# Shaping a minibinder for a bacterial ankyrin repeat protein

The target is an ankyrin repeat domain-containing protein from Bacteroidota, possibly just one domain of it.

Target sequence: MKTSYPAKILLAWGEAISGNKKIREWLMENGYPELGIFVFALRNKDDAKKWLFENNFRHLAATISGAEGNKGAIEWLSKSDFDVLARVAGVGDGDEPAFKWLLANGHREMAMIGKKIEAVKDEIERDNNDVHKISQE

Starting minibinder, 79 residues: NPVVFSEAEDLLFLMAEVVLFFKEYAANPGENAIDAAISKEAAEKDLKELKAYAARLRREGKLSPEAEAVYQEYMRKIQ

Structure prediction before any mutation:
Amino acid sequence: MKTSYPAKILLAWGEAISGNKKIREWLMENGYPELGIFVFALRNKDDAKKWLFENNFRHLAATISGAEGNKGAIEWLSKSDFDVLARVAGVGDGDEPAFKWLLANGHREMAMIGKKIEAVKDEIERDNNDVHKISQE
Amino acid sequence: NPVVFSEAEDLLFLMAEVVLFFKEYAANPGENAIDAAISKEAAEKDLKELKAYAARLRREGKLSPEAEAVYQEYMRKIQ
Repeated sequence: MKTSYPAKILLAWGEAISGNKKIREWLMENGYPELGIFVFALRNKDDAKKWLFENNFRHLAATISGAEGNKGAIEWLSKSDFDVLARVAGVGDGDEPAFKWLLANGHREMAMIGKKIEAVKDEIERDNNDVHKISQE
Repeated sequence: NPVVFSEAEDLLFLMAEVVLFFKEYAANPGENAIDAAISKEAAEKDLKELKAYAARLRREGKLSPEAEAVYQEYMRKIQ
């Protein structure tokens, strides 16, 4: 199953999400292109999002959408037997009970993935709102 | 006496586990392994982030004595 990766690969995915370009490139070249492309899709690259949909990785695209606040995407993940990714998306959107659920159910690497997604989402949000000192007269 | 850690404290411990993983992985690469130098570089970067997060939790009063003890045990293993 696409969400059933070895622990080493999940940890590598987390490093790629956090900005490690060398590990992202390793994933791209070593049988995990969807995890490398996920990083670009998380940063709103439309061609990466399209690639995930077209290559049978809709569950990864839904995870990103859920982390951006789309509750329908989280619901779809849960109804489609992607319960772990539904919780990862929740963590990305700041859902503390989802983080605790992943830990309690032995999904430590996925809990970290969710927190790293949250950090990227928060970074993007800060860059859009604060980096240029939005004038508030 | 059960110990319940906050989300922030659990995240700290997960970050420490990631540092240990990459340190051990760099020392014992397997088949089709990520380059050892890349794994060591990741461990060094993650260690800096781990220490910064621990320091932030201390400043904000969010690191309980029990969590500090767990963190220090991780740091002993890392070093």

The target's site is mostly helical. Its Phe99, Leu103, Met112 and Leu11 face the binder's first helix, bordered by charged Glu96, Lys100, Arg108 and Lys115. Its Lys22, Ile23 and Trp26 face the second helix.

Every structure and binding outcome here is computed, and none is measured. Each mutant is built on and compared with the working design, the best binder so far.

## Glu41Tyr

Does Glu41Tyr raise, lower or preserve binding?

Prediction: It lowers binding sharply. Glu41, in the binder's second helix, forms a salt bridge with target Lys22. Neutral tyrosine cannot replace that pairing, which may be why no reliable complex emerges.

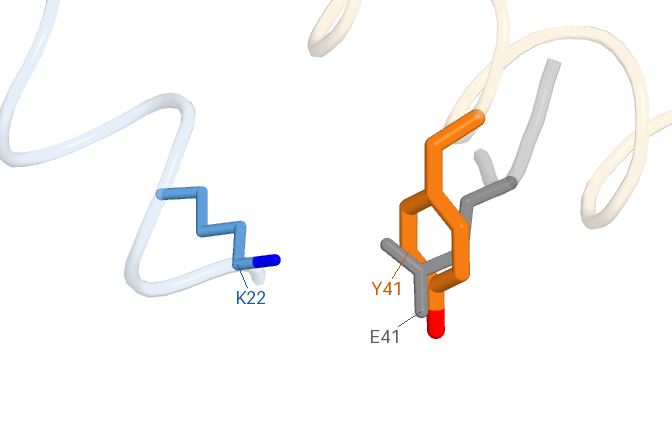
Glu41Tyr beside target Lys22, with the old side chain gray, the new one orange and target residues blue. Only one of the repeated predictions is pictured each time, with dashes for its possible hydrogen bonds; some don't hold up in repeat predictions, and the text doesn't count them.

## Ile34Glu

Would Ile34Glu bind better or worse than the working design?

Prediction: Far worse. The second-helix isoleucine rests against target Trp26, while the mutant has no convincing placement. Burying a charge against that ring is probably costly.

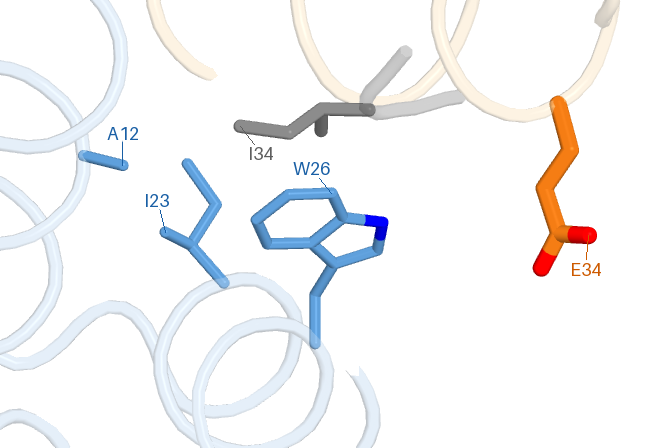
Ile34Glu overlaid on the earlier pose, near target Ala12, Ile23 and Trp26.

## Phe5Tyr and Lys45Arg

Is it true that Phe5Tyr with Lys45Arg impairs recognition?

Prediction: True, recognition suffers. The backbone of binder loop residue Phe5 hydrogen-bonds to target Lys100, which tyrosine only grazes. In the second helix, Lys45 brushes target Ser18, whereas arginine lies against target Asn20. The lost hydrogen bond may matter, but neither mutation is tested alone.

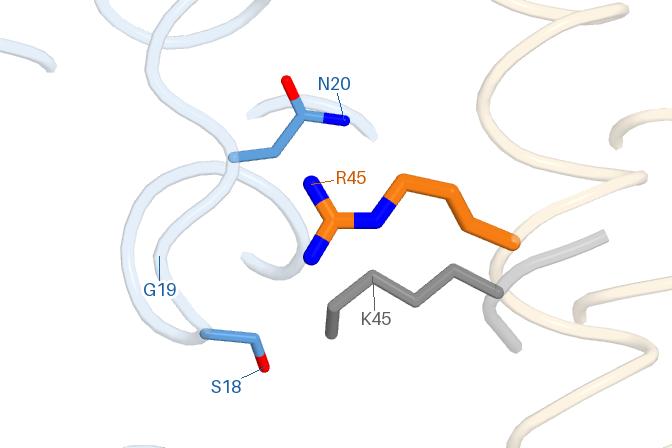
Lys45Arg beside target Ser18, Gly19 and Asn20.

## Leu14Ile

Will Leu14Ile let the binder engage more strongly?

Prediction: No, less strongly. From the first helix, Leu14 nestles among target Phe99, Leu103, Arg108, Ala111 and Met112. Isoleucine keeps only Leu103 and Met112, and binder Val18 loses its contact with Met112. Branching nearer the backbone seems to fit this pocket poorly.

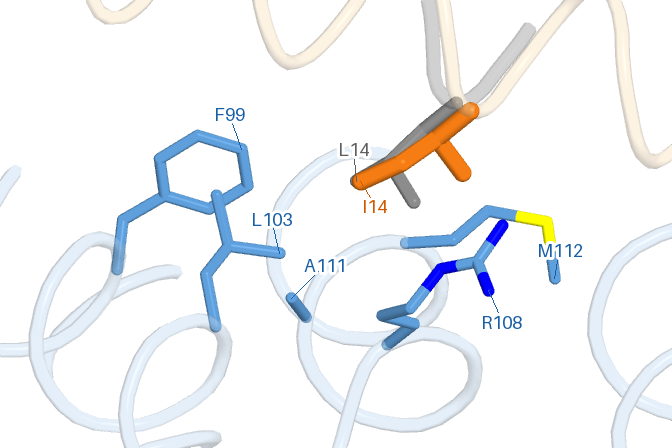
Leu14Ile among target Phe99, Leu103, Arg108, Ala111 and Met112.

## Leu14Tyr and Phe21Tyr

What do Leu14Tyr and Phe21Tyr together do to binding?

Prediction: They lower it greatly. In the first helix, Leu14 fills its pocket and Phe21 touches target Leu11, but the double mutant finds no dependable pose. Either new hydroxyl, or extra bulk in the pocket, could be responsible.

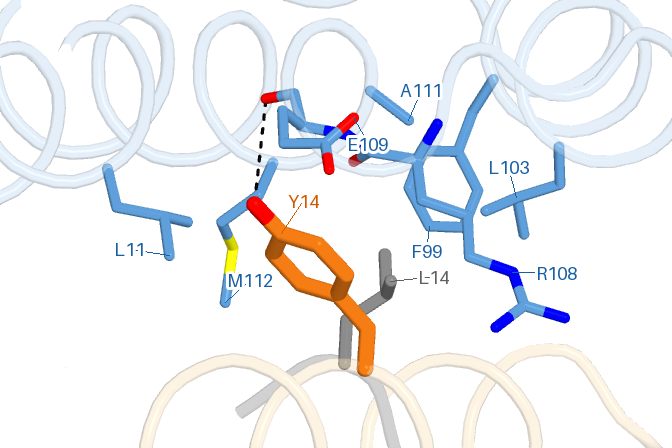
Leu14Tyr near target Phe99, Leu103, Arg108 and Met112.

## Glu7Met

Would Glu7Met make a better or worse binder?

Prediction: Much worse. Glu7, early in the first helix, touches target Phe99 and the like-charged Glu96, and forms a salt bridge with target Lys115. Methionine yields no trustworthy complex, perhaps because its long, flexible chain gives up the bridge without a compensating fit.

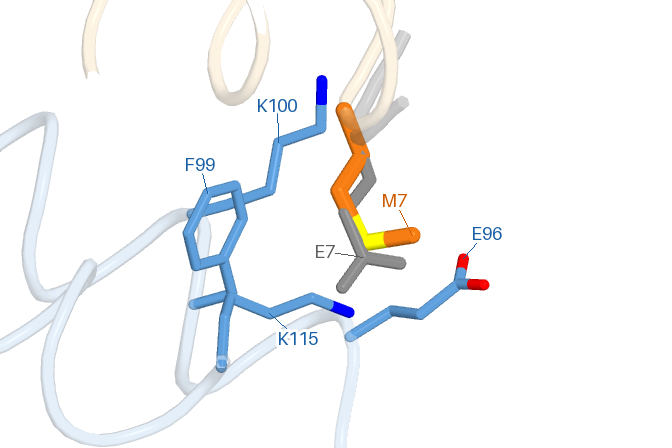
Glu7Met near target Glu96, Phe99, Lys100 and Lys115.

## Glu7Tyr and Val18Lys

Glu7Tyr with Val18Lys would impair recognition: true?

Prediction: True, it is impaired. The binder adopts a different pose, with Tyr7 leaving the glutamate's partners for target Trp26. Further along the first helix, Lys18 keeps valine's contacts with target Leu11 and Met112 and adds a salt bridge to target Glu109. These gains apparently fail to repay the rearrangement.

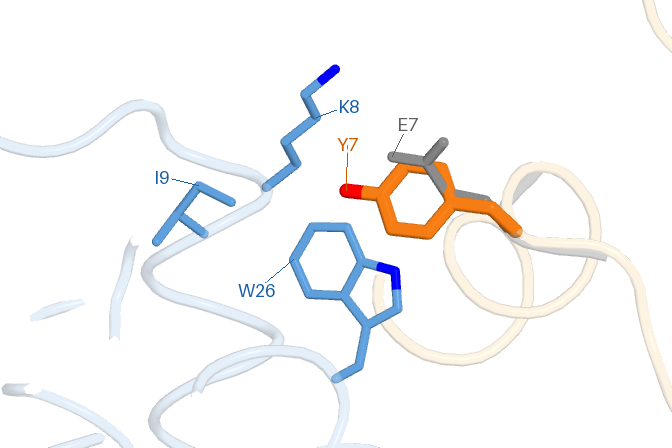
Glu7Tyr near target Lys8, Ile9 and Trp26, with the old binder overlaid on the new pose.

## Asp35Phe and Ala42Ile

Will Asp35Phe and Ala42Ile strengthen engagement?

Prediction: Yes, greatly. In the second helix, Asp35 has no steady partner, whereas phenylalanine reaches target Lys8, Ala12, Ile23 and Trp26. Ile42 presses against target Glu15, Asn20 and Ile23, which alanine only skims.

Elsewhere, binder Tyr25 gains contact with target Leu11, binder Glu31 forms a salt bridge with target Lys8, and binder Asn32 hydrogen-bonds to target Trp26. Larger nonpolar side chains plausibly fill unused space, though their separate shares are unknown. Both mutations join the working design.

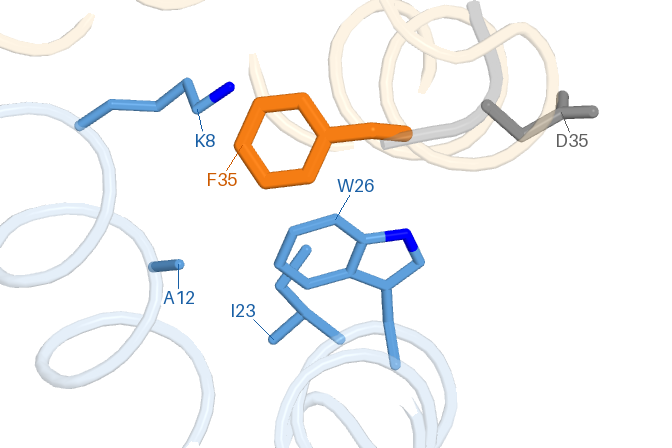
Asp35Phe among target Lys8, Ala12, Ile23 and Trp26.

## Leu14Trp

Does binding rise, fall or hold with Leu14Trp?

Prediction: It falls. Tryptophan keeps target Arg108 and Met112 but trades Phe99, Leu103 and Ala111 for the target's Leu11 and Glu109. Binder Phe5 loses its hydrogen bond and Glu7 its salt bridge, suggesting that the bulky ring dislodges the start of the first helix.

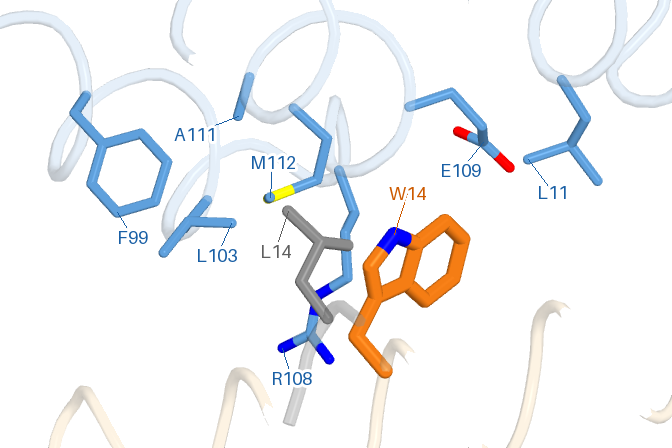
Leu14Trp near target Leu11, Phe99, Leu103, Arg108, Glu109 and Met112.

## Phe35Leu

Would Phe35Leu bind better or worse than the working design?

Prediction: Far worse. Phenylalanine spans target Lys8, Ala12, Ile23 and Trp26, and with leucine the binder cannot be placed reliably. The smaller side chain may lack the ring's reach and flat face.

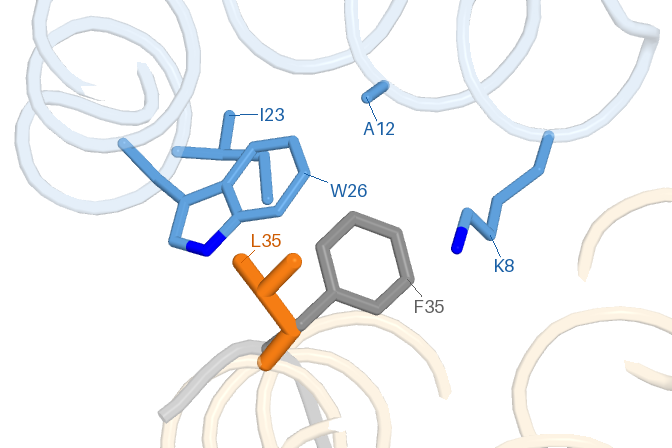
Phe35Leu overlaid on the earlier pose, among target Lys8, Ala12, Ile23 and Trp26.

## Phe35Ile

Is it true that Phe35Ile harms recognition?

Prediction: True, and severely. Replacing the same ring with isoleucine also leaves no credible complex. Being hydrophobic does not appear to be enough for this patch.

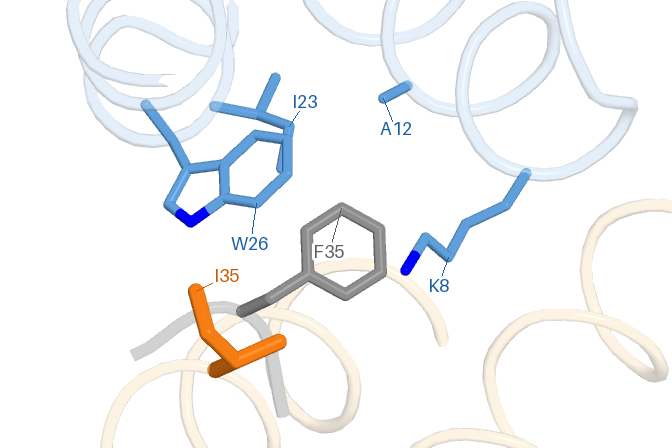
Phe35Ile overlaid on the earlier pose, among target Lys8, Ala12, Ile23 and Trp26.

## Glu7Tyr and Ile38Lys

Will Glu7Tyr with Ile38Lys tighten the binder's hold?

Prediction: No, it becomes much weaker. No clear binding pose remains. Tyrosine removes the charge paired with target Lys115, while lysine replaces a second-helix isoleucine lying against target Lys22 and Ile23. Repulsion from Lys22 is plausible, but either mutation could be responsible.

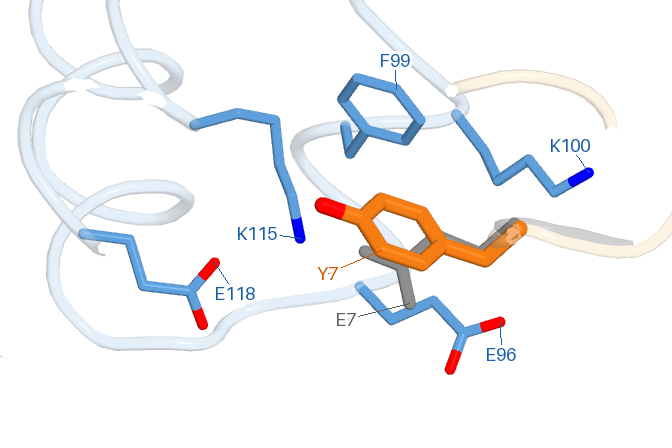
Glu7Tyr overlaid on the earlier pose, near target Glu96, Phe99 and Lys115.

## Leu11Asp and Leu14Trp

Do Leu11Asp and Leu14Trp raise, lower or preserve binding?

Prediction: They lower it drastically. The binder's Leu11, in the first helix, normally rests on target Met112 and Lys115, and this mutant has no reliable placement. Leu14Trp alone is less damaging, so putting a charge into this packing probably adds harm.

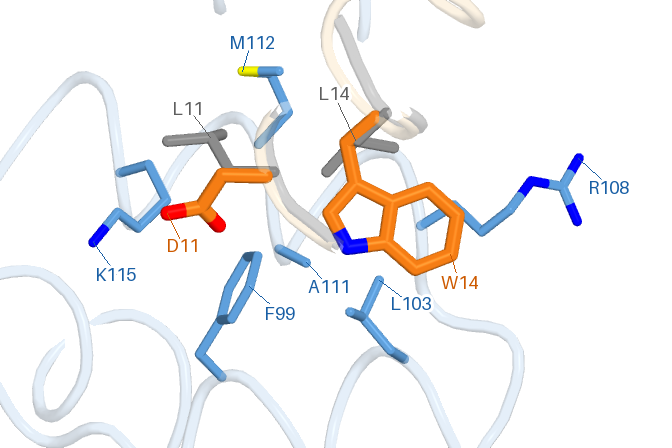
Leu11Asp and Leu14Trp overlaid on the earlier pose, near target Phe99, Leu103, Met112 and Lys115.

## Glu7Val

Would the Glu7Val mutant bind better or worse?

Prediction: Better. Valine stays against target Glu96 and Phe99 without bringing a negative charge near Glu96. The salt bridge to target Lys115 goes, as does binder Tyr25's contact with target Leu11. Methionine also removes the charge yet fares badly in the starting design, so valine's compact shape probably matters too. Glu7Val joins the working design.

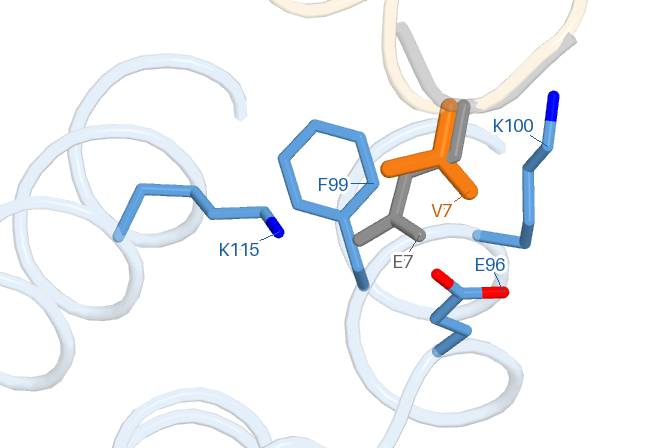
Glu7Val near target Glu96, Phe99, Lys100 and Lys115.

## Leu11His

Leu11His would impair recognition: true?

Prediction: Not true; recognition stays about steady. Histidine keeps leucine's contacts with target Met112 and Lys115, and binder Tyr25 regains target Leu11. The largely neutral ring seems an adequate substitute, but without a clear gain the working design keeps leucine.

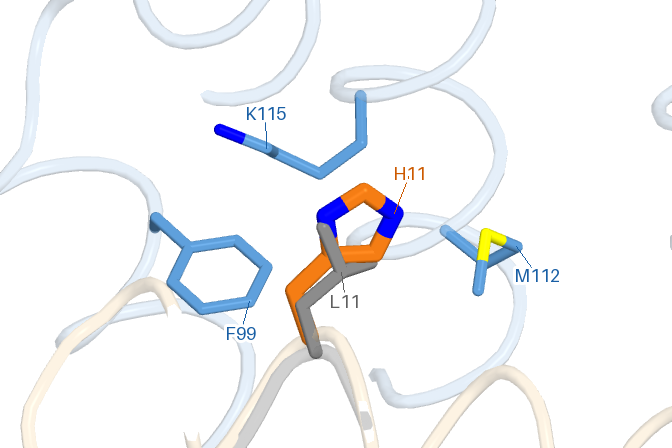
Leu11His beside target Phe99, Met112 and Lys115.

## Phe35Met

Will Phe35Met let the binder engage more strongly?

Prediction: No, less strongly. Methionine holds target Ile23 and Trp26 but misses Lys8 and Ala12. Binder Tyr25 also loses target Lys8, and binder Ile34 loses target Trp26. Flexibility may let methionine mimic part of the ring better than leucine or isoleucine can.

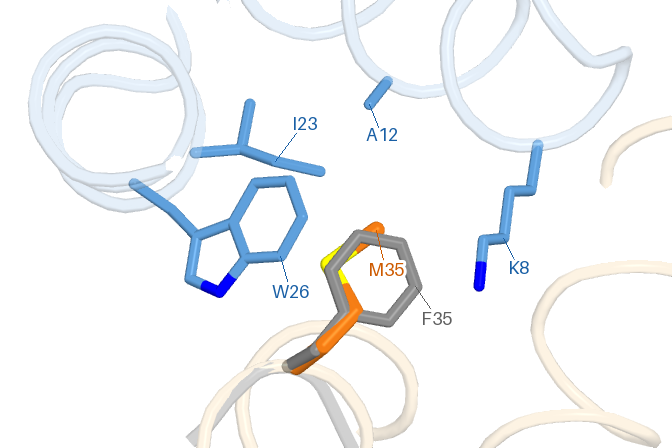
Phe35Met among target Lys8, Ala12, Ile23 and Trp26.

## Ser6Tyr and Phe22Val

How does binding respond to Ser6Tyr with Phe22Val?

Prediction: It drops steeply. At binder loop position 6, serine and tyrosine both merely graze target Lys100. In the first helix, Phe22 covers target Leu11 and Glu15, whereas valine hardly reaches that leucine.

Binder Val7 and Leu11 pick up target Lys100 and Phe99 respectively, but binder Asp10, Ile34 and Ile42 lose target Phe99, Trp26 and Asn20. The missing ring is a plausible cause, though the pair cannot be separated.

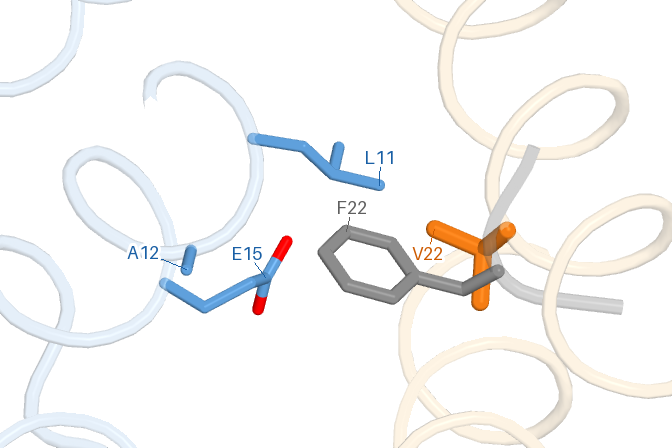
Phe22Val beside target Leu11, Ala12 and Glu15.

## Val7Glu and Ile38Glu

Would Val7Glu with Ile38Glu bind better or worse?

Prediction: Far worse. Glu7 restores both the bridge to target Lys115 and the like charge near target Glu96. Glu38 keeps isoleucine's contacts with target Lys22 and Ile23 and hydrogen-bonds to target Asn20. However, binder Glu41 loses its bridge to Lys22, and binder Ile42 loses Asn20. Undoing the valine likely costs something, and the disturbed second-helix contacts may add to it.

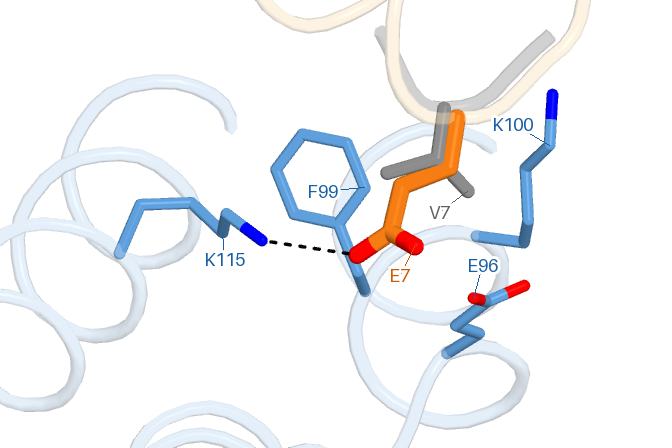
Val7Glu near target Glu96, Phe99, Lys100 and Lys115.

## What this target wants from a binder

The best design carries Glu7Val, Asp35Phe and Ala42Ile. Its interface is confidently modelled, and it is predicted to bind far better than the start.

Final sequence: NPVVFSVAEDLLFLMAEVVLFFKEYAANPGENAIFAAISKEIAEKDLKELKAYAARLRREGKLSPEAEAVYQEYMRKIQ

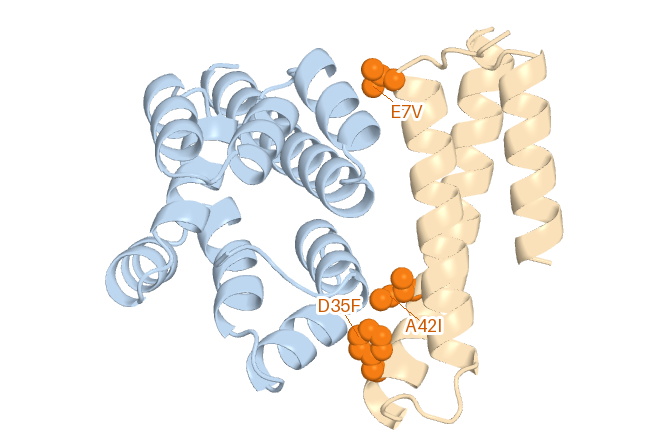
The final complex, with the target pale blue, the binder pale orange and side chains that differ from the start as orange spheres.

On the binder's first helix, the predictions favor compact valine at 7, leucine or histidine at 11, and leucine at 14, where both isoleucine and tryptophan fall short. Paired mutations suggest keeping phenylalanine at 21 and 22. Binder Asp10 and Glu17 form salt bridges with target Lys100 and Arg108, though neither is varied.

On the second helix, they favor isoleucine at 34 and phenylalanine at 35 against target Trp26, and glutamate at 41 opposite target Lys22. Isoleucine at 38 and 42 is supported only by paired mutations.

The predictions argue against putting charges into hydrophobic contacts, shrinking the interface rings or overfilling the pocket around position 14. Salt bridges need judging individually: the one from position 41 looks worth keeping, while the one from position 7 can go if its replacement fits.